The surface this nanobody covers on the small subunit of Dietzia nitrite reductase (NAD(P)H) is largely acidic: a turn rich in carboxylates joins two strands, beside a patch of nonpolar side chains.

The target sequence is: MGRRAPRRDRRLPGRRLIPGRGVAALLPDGRQVAVYKIDDDEVRALCNIDPVARAAVMSRGLVGDRAGEPAVISPIGKQAYALADGRGLDDPSHGLSVFPARVAADGTVFVATQPAVRHARVIAA

The starting binder is: QVQLQESGGGLVQAGGSLTLSCAVSGLTSRNYYMGWFRQAPGKEREFVAAISWFFGSTYYTDSVKGRFTISRDNAKNTVFLQMNSLKPEDTAVYYCAAGSSSTPGRVYVLERYDYWGQGTQVTVSS

The predicted pose of the binder on its target:
């Protein structure tokens, strides 16, 4: 056990990801993230809680674009969030934190346990 | 008409540095990858690096990790490959390539790239 840091990523098998659909994952600190497959090399990981609906539903959102910008649309409130930085495209007062994520050579998906782009944390109702 | 134009190649001593540029024109899609490939005489063209245009995610072949850096300037529609600590084995013609994110296949697969530049020679002397 030494003083080495614990693992700083969450692993997902790549076969559980379908392009255009999200999978929810639980981070060690209890946060839920939605992980979306864009293509064979690109995944995006964002907070799973829709701050407008206050529900952990973003993994079931519709992945598409808004005027050429890749976005995910909440299945409940139809709010769109940019996949690049999580900003609300309809209501900029809300956003989804973005977690670094990558696809390894064997298809395994790694998601960081800390966000790279932070937005206000919202607790699901 | 999509056009890719490489520049920055040349002769450099081992341990030296070069920066390659690729000017891009005519692309109407915003969701694509830009890649660098290289081909040494008598060898097949091989993957070096790629960057996703919209997200900025970067990808490298193992032999160049830590030595090469791919980057982009979206305002100038230009992709760069910074090559440091060059070795004679890096000698090759370097090609810029572009391919849609909607094309199936991994980023290192030649067939997913629809557009190619003419190439720029990089020669690393020992």
């Amino acid at each position: 056990m030494g003083r080495r840091a614990p693992r700083r990523d969450r692993r997902l098998p790549g076969r559980r990801l379908i392009p255009g659909r999200g999978v929810a994952a639980l981070l060690p600190d209890g946060r839920q993230v939605a992980v979306y497959k864009i293509d064979d090399d690109e995944v995006r990981a964002l907070c799973n809680i829709d701050p407008v609906a206050r529900a952990a539903v973003m993994s079931r959102g519709l992945v598409g674009d808004r005027a050429g910008e890749p976005a995910v649309i909440s299945p409940i409130g139809k709010q769109a969030y940019a996949l690049a930085d999580g900003r609300g495209l309809d209501d900029p007062s809300h956003g989804l934190s973005v977690f670094p994520a990558r696809v390894a050579a064997d298809g395994t998906v790694f998601v960081a346990t800390q966000p790279a782009v932070r937005h206000a944390r919202v607790i699901a109702a | 008409q999509v056009q890719l134009q490489e520049s920055g190649g040349g002769l450099v001593q081992a341990g030296g540095s070069l920066t390659l540029s690729c000017a891009v024109s005519g692309l109407t899609s915003r969701n694509y990858y830009m890649g660098w490939f290289r081909q040494a005489p008598g060898k097949e063209r091989e993957f070096v690096a790629a960057i996703s245009w919209f997200f900025g995610s970067t990808y490298y072949t193992d032999s160049v990790k830590g030595r090469f850096t791919i980057s982009r300037d979206n305002a100038k529609n230009t992709v760069f490959l910074q090559m440091n600590s060059l070795k004679p084995e890096d000698t090759a013609v370097y090609y810029c390539a572009a391919g849609s994110s909607s094309t199936p296949g991994r980023v290192y697969v030649l067939e997913r790239y629809d557009y190619w530049g003419q190439g720029t020679q990089v020669t690393v002397s020992s």

Residues are numbered sequentially along each chain, not by an antibody scheme. All structures and changes in binding are predictions, not measurements. Each trial alters the parent sequence, the best design so far, and is compared with it.

Trial 1 makes Tyr33Leu + Gly105Thr. Tyr33, in CDR1, hydrogen-bonds to and lies against target Asp39; the backbone of Gly105, in CDR3, bonds to target Asp40. Under these changes, predicted binding is far worse. No reliable pose emerges, and neither change can be blamed alone.

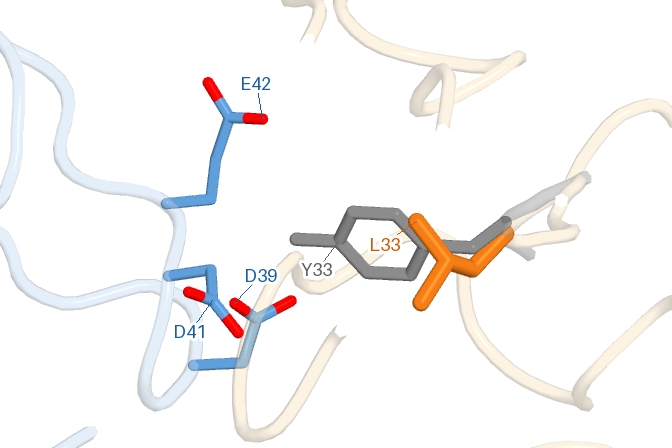
Tyr33Leu is overlaid on the parent pose, with the old side chain gray, the new one orange, and target Asp39, Asp41 and Glu42 blue. Throughout, dashed lines are the polar contacts of just the one model drawn; a bond that most other predictions lack is treated as absent in the text.

Trial 2 makes Phe54Tyr + Tyr59Ile in CDR2. Phe54 rests on target Glu69 and Pro70, while Tyr59 hydrogen-bonds to target Glu42 and the Asp41 backbone. In this model, the pair leaves the binder much worse at binding. Its placement is uncertain, but isoleucine's lack of a hydroxyl may contribute.

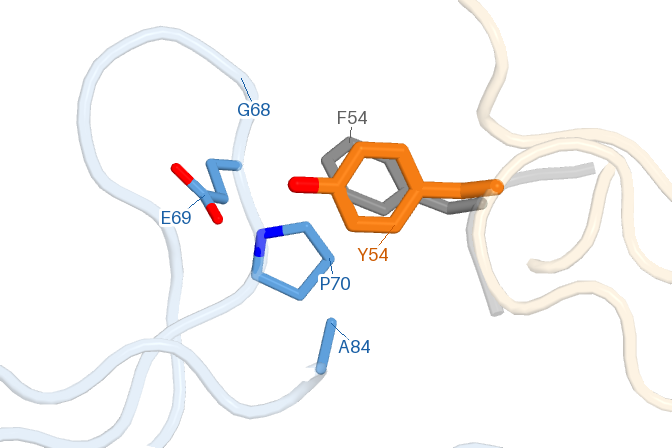
Phe54Tyr is overlaid near target Glu69 and Pro70.

Trial 3, Ser52Lys, replaces a CDR2 serine that hydrogen-bonds to target Glu42. The variant is dropped, with far worse predicted binding and no dependable pose. Although lysine complements the target's charge, it is probably too long for this site.

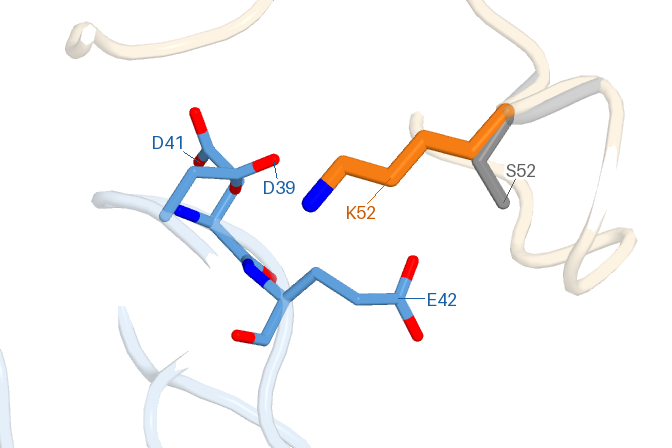
Ser52Lys is overlaid near target Asp39, Asp41 and Glu42.

Trial 4 makes Ser101Arg + Arg106Ile in CDR3. Ser101 only grazes target Asp39; Arg106 lies along target Asp40, forms a salt bridge with Asp41 and bonds to the Ala105 backbone. The computed binding call is a large loss. The geometry is unresolved, though losing the polar contacts of Arg106 is a plausible cause.

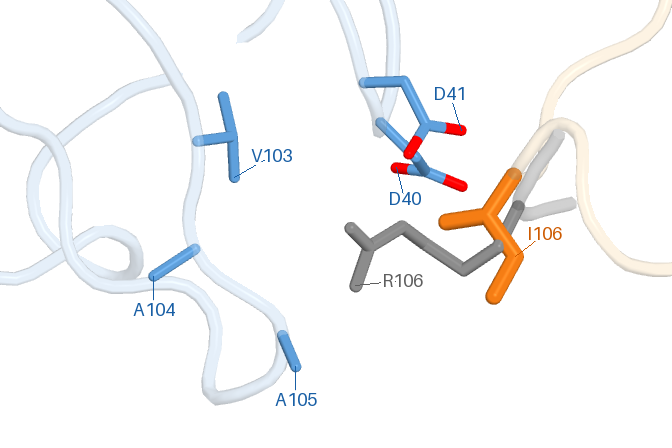
Arg106Ile is overlaid near target Asp40, Asp41 and Ala105.

Trial 5 modifies the binder through Gly105Asn, where the backbone bonds to target Asp40. Predicted affinity falls sharply, and no clear pose remains. The loop may need glycine's small size or unusual backbone angles.

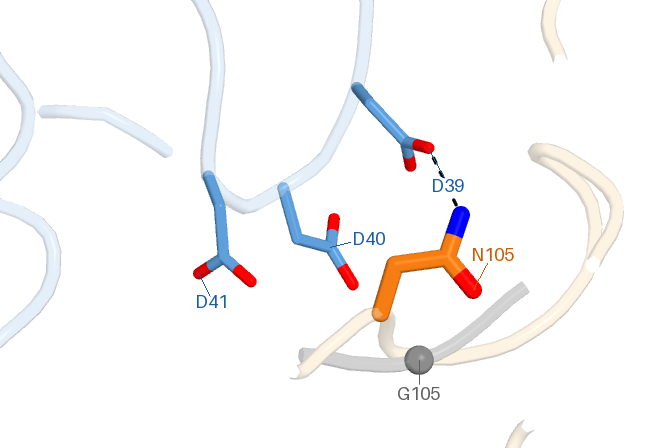
Gly105Asn is shown with target Asp39, Asp40 and Asp41.

Trial 6, Phe54Leu + Arg106Trp, alters the ring on target Glu69 and Pro70 and the arginine paired with target Asp41. The outcome is a strongly destabilized model complex. No new contacts can be assigned, but tryptophan cannot supply the salt bridge, which may matter.

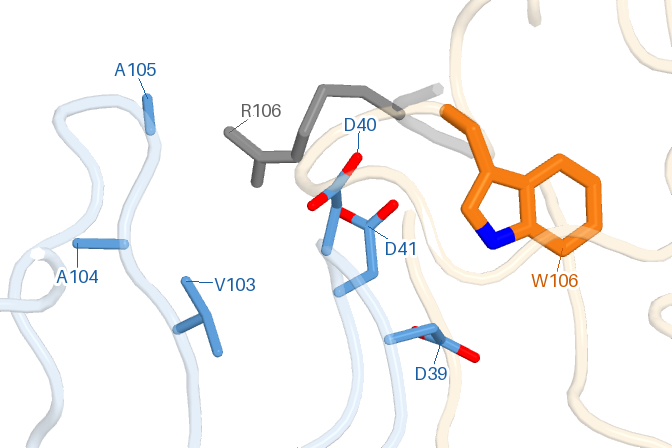
Arg106Trp is overlaid near target Asp40, Asp41 and Ala105.

Trial 7 makes Phe55Met in CDR2, where the ring sits among target Ile38, Glu42, Arg44, Pro70, Leu83 and Ala84. Under this change, predicted binding is essentially unaffected, and the parent sequence stays. Methionine keeps all those neighbors except Ala84, probably by flexing to fit. Binder Ser52 and Tyr59 lose their bonds to target Glu42, while binder Phe54 reaches target Asp65 and binder Arg112 pairs with target Asp41.

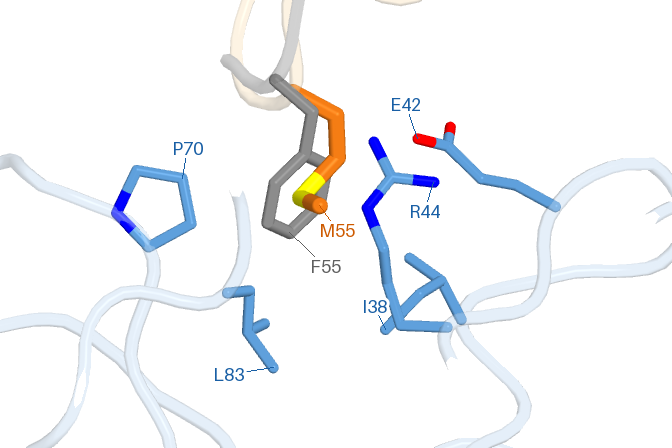
Phe55Met is shown in the new pose among target Ile38, Arg44, Pro70 and Leu83.

Trial 8 makes Arg30Gln + Tyr33Phe + Arg106Ser. The old residues bond to the target's Ala67 backbone, Asp39 and Asp41, respectively. In this model, the binder appears far worse at binding and finds no settled position. Removing several hydrogen-bond donors together may be responsible.

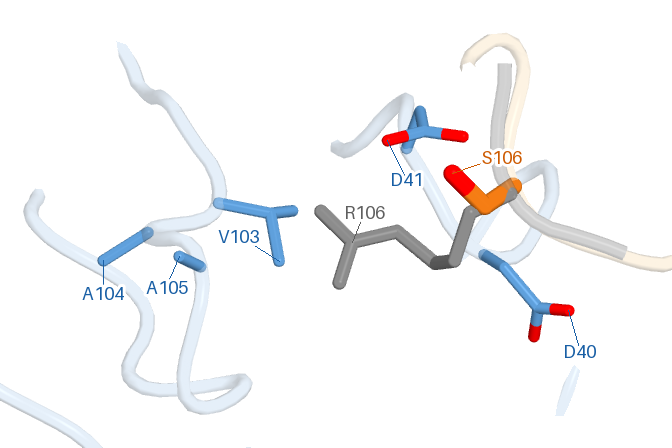
Arg106Ser is overlaid near target Asp40, Asp41 and Ala105.

Trial 9, Arg30Lys + Tyr33Phe + Phe54Arg, changes residues touching target Ala67, Asp39, and Glu69 with Pro70, respectively. The variant is discarded, as it is predicted to bind far worse. No trustworthy pose explains why, but added positive charge seems insufficient even on an acidic surface.

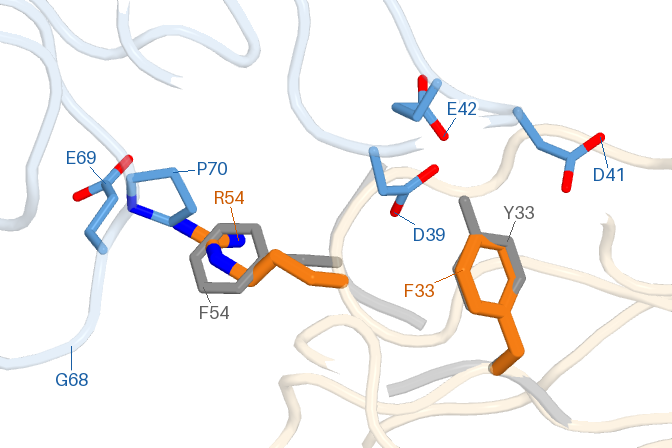
Tyr33Phe and Phe54Arg are overlaid near target Asp39, Glu69 and Pro70.

Trial 10, Phe55Ile + Gly105His, alters the ring in the target's nonpolar patch and the glycine bonded to target Asp40. The predicted binding call is a large loss, without a usable pose. Given trial 5, replacing glycine could suffice, though isoleucine may add to the cost.

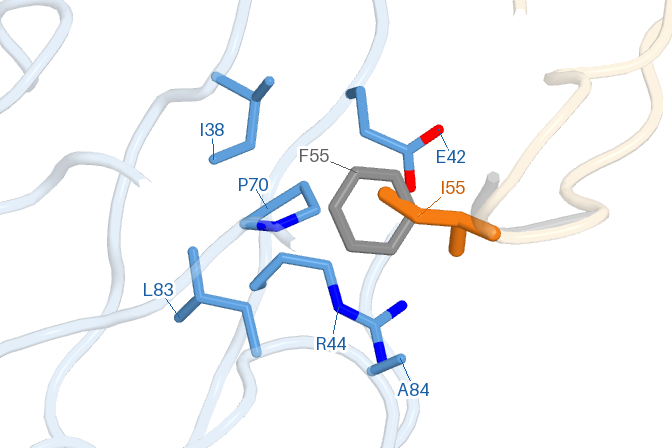
Phe55Ile is overlaid among target Ile38, Pro70, Leu83 and Ala84.

Trial 11 modifies the binder through Tyr33Val + Ser101Gly. The tyrosine bonds to target Asp39, which the serine merely brushes. Expected affinity falls steeply. The arrangement is uncertain, but both side chains shrink and lose a hydroxyl, perhaps leaving that carboxylate without a partner.

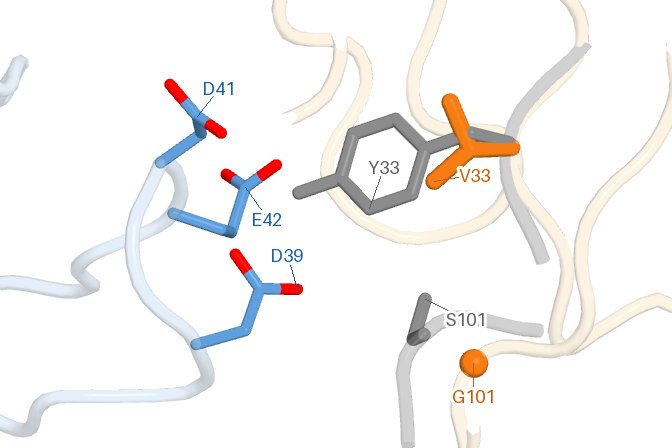
Tyr33Val and Ser101Gly are overlaid near target Asp39, Asp41 and Glu42.

Trial 12, Phe55Leu, returns to the ring among target Ile38, Pro70, Leu83 and Ala84. The outcome is a less stable predicted complex. Leucine misses Ile38 and Ala84; binder Phe54 also leaves target Glu69, and binder Tyr59 loses its bond to target Glu42. Shorter and more branched than methionine, leucine probably fills the patch less well.

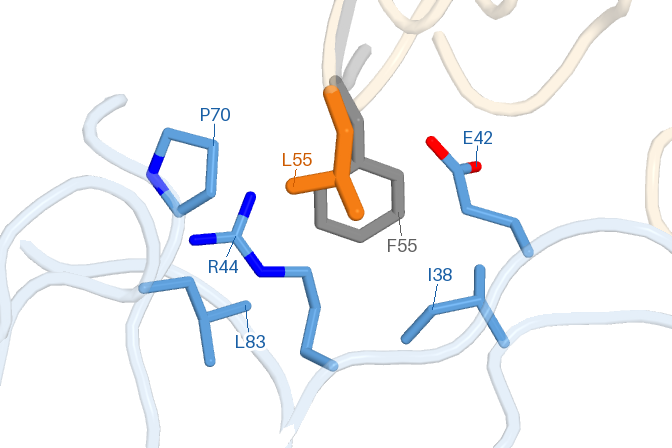
Phe55Leu is shown in the new pose with target Ile38, Arg44, Pro70 and Leu83.

Trial 13 makes Trp53Leu + Phe54Leu. Trp53 has no lasting target contact, whereas Phe54 covers target Glu69 and Pro70. Under this pair, predicted binding is worse, and the pose is ill defined. Trp53 might support the shape of CDR2, but its effect is not isolated.

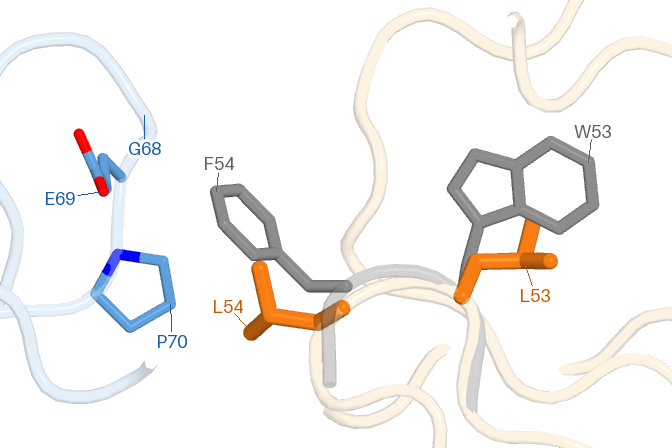
Trp53Leu and Phe54Leu are overlaid near target Gly68, Glu69 and Pro70.

Trial 14, Tyr33Trp, replaces the ring that touches and hydrogen-bonds to target Asp39. In this model, the change leaves the binder better at binding, and it enters the parent sequence. Tryptophan keeps the bond and also lies against target Asp41 and Glu42, suggesting that a broader ring with a donor suits the turn. Binder Arg112 and Ser101 gain a salt bridge and packing, respectively, with target Asp39, and binder Tyr59 trades its bond to target Glu42 for one to the Val103 backbone.

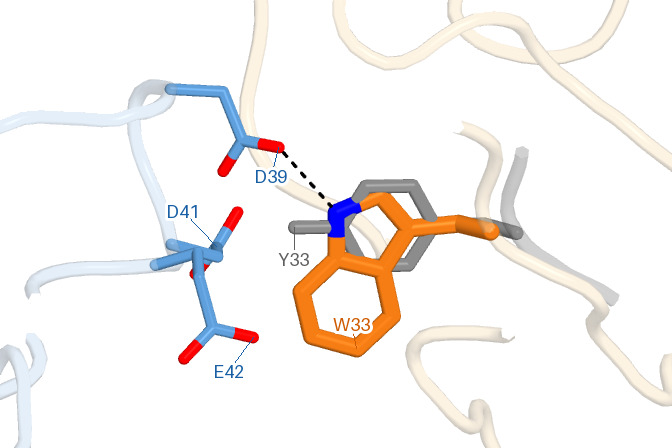
Tyr33Trp is shown with target Asp39, Asp41 and Glu42.

Trial 15 makes Asn31Arg + Phe55Tyr + Val109Asn. Asn31, in CDR1, skims target Ile38; Phe55 occupies the nonpolar patch; Val109, in CDR3, has no consistent target contact. The variant is predicted to bind better and is kept as the parent sequence. Arg31 forms a salt bridge with target Asp65 and leans on Pro70, Tyr55 retains the old neighbors except target Ile38, and Asn109 stays clear. Binder Tyr108 gains a bond to the target's Ala105 backbone, while binder Ser101 loses its packing. The salt bridge is a plausible contributor, but the changes are not separated.

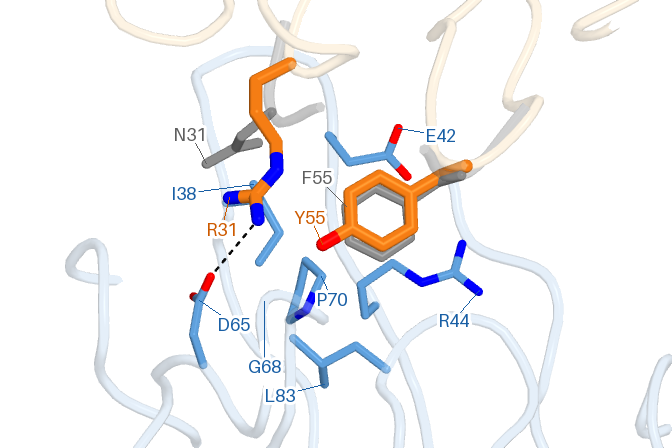
Asn31Arg and Phe55Tyr are shown with target Ile38, Asp65, Pro70 and Leu83.

Trial 16 makes Arg106His. The arginine now pairs with target Asp41 and bonds to the backbone of target Val103, Ala104 and Ala105. The computed binding call is a large loss, with no credible pose. Histidine, shorter and mostly neutral, probably cannot span these partners.

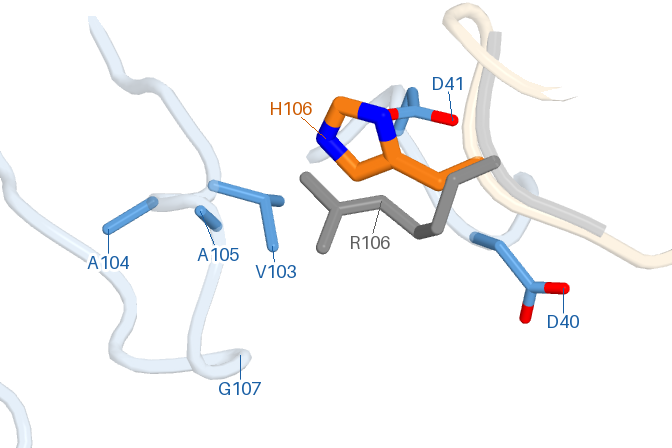
Arg106His is overlaid near target Asp41, Val103, Ala104 and Ala105.

Trial 17 modifies the binder through Ser52Gly, at the hydroxyl bonded to target Glu42. Predicted affinity falls greatly, and the binder's position becomes unclear. Trial 7 loses that bond without penalty, so a loosened CDR2 may be the better explanation.

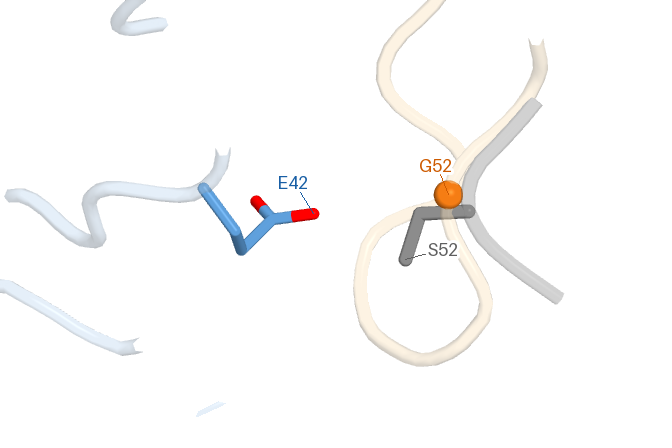
Ser52Gly is overlaid beside target Glu42.

Trial 18 makes Phe54Leu + Ser101His. Here Phe54 rests on target Pro70, and Ser101 hydrogen-bonds to target Asp39. The outcome is a more stable predicted complex, and both changes are carried forward. Leu54 still touches Pro70, while His101 keeps the bond and adds packing against target Ile38 and Glu42. Binder Tyr55 exchanges target Pro70 for Ile38, and binder Ser52 and Tyr108 lose their hydrogen bonds to the target. Histidine's extra surface may help, although neither change is tested alone. Earlier losses involving Phe54Leu may reflect its companion changes or the different parent sequence.

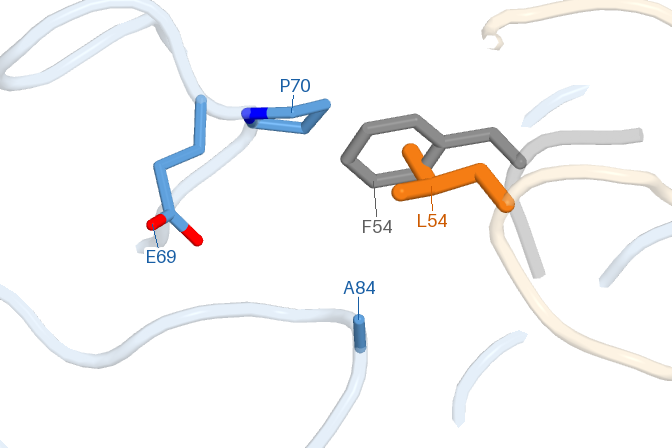
Phe54Leu is shown with target Glu69, Pro70 and Ala84.

The best design overall carries Asn31Arg + Tyr33Trp + Phe54Leu + Phe55Tyr + Ser101His + Val109Asn. It is predicted to bind far better than the start, with a confidently modelled interface.

Its sequence is: QVQLQESGGGLVQAGGSLTLSCAVSGLTSRRYWMGWFRQAPGKEREFVAAISWLYGSTYYTDSVKGRFTISRDNAKNTVFLQMNSLKPEDTAVYYCAAGSHSTPGRVYNLERYDYWGQGTQVTVSS

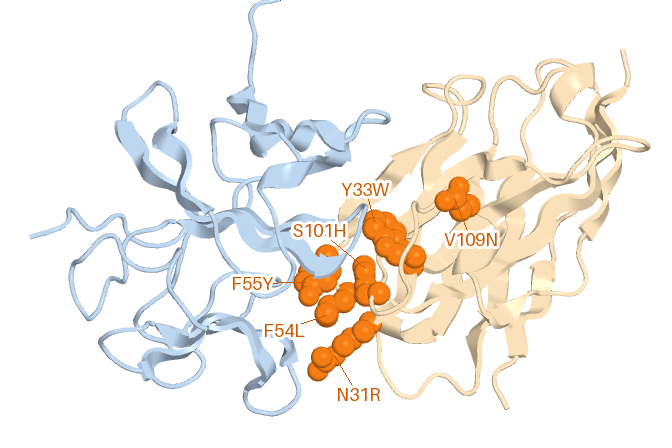
The final complex shows the target in pale blue, the binder in pale orange, and side chains that differ from the start as orange spheres.

The predictions favor a binder that surrounds the target's acidic turn, Asp39 to Glu42, with well-placed hydrogen-bonding groups. On the binder, these include donor-bearing rings at Trp33, Tyr59 and His101, the hydroxyl of Ser57, and the backbone of Gly105 and Val107. Long, positive side chains at Arg31, Arg106 and Arg112 pair with target Asp65, Asp41 and Asp39, respectively. The nonpolar patch suits an aromatic ring at binder position 55 and tolerates methionine, while leucine at 54 can cover target Pro70.

The predictions argue against replacing binder Ser52, Gly105 or Arg106, and against leucine at 55. Side chains without a donor at 33 also fare poorly, though they are tried only alongside other changes. Positive charge appears useful only where the side chain has room and can reach a partner.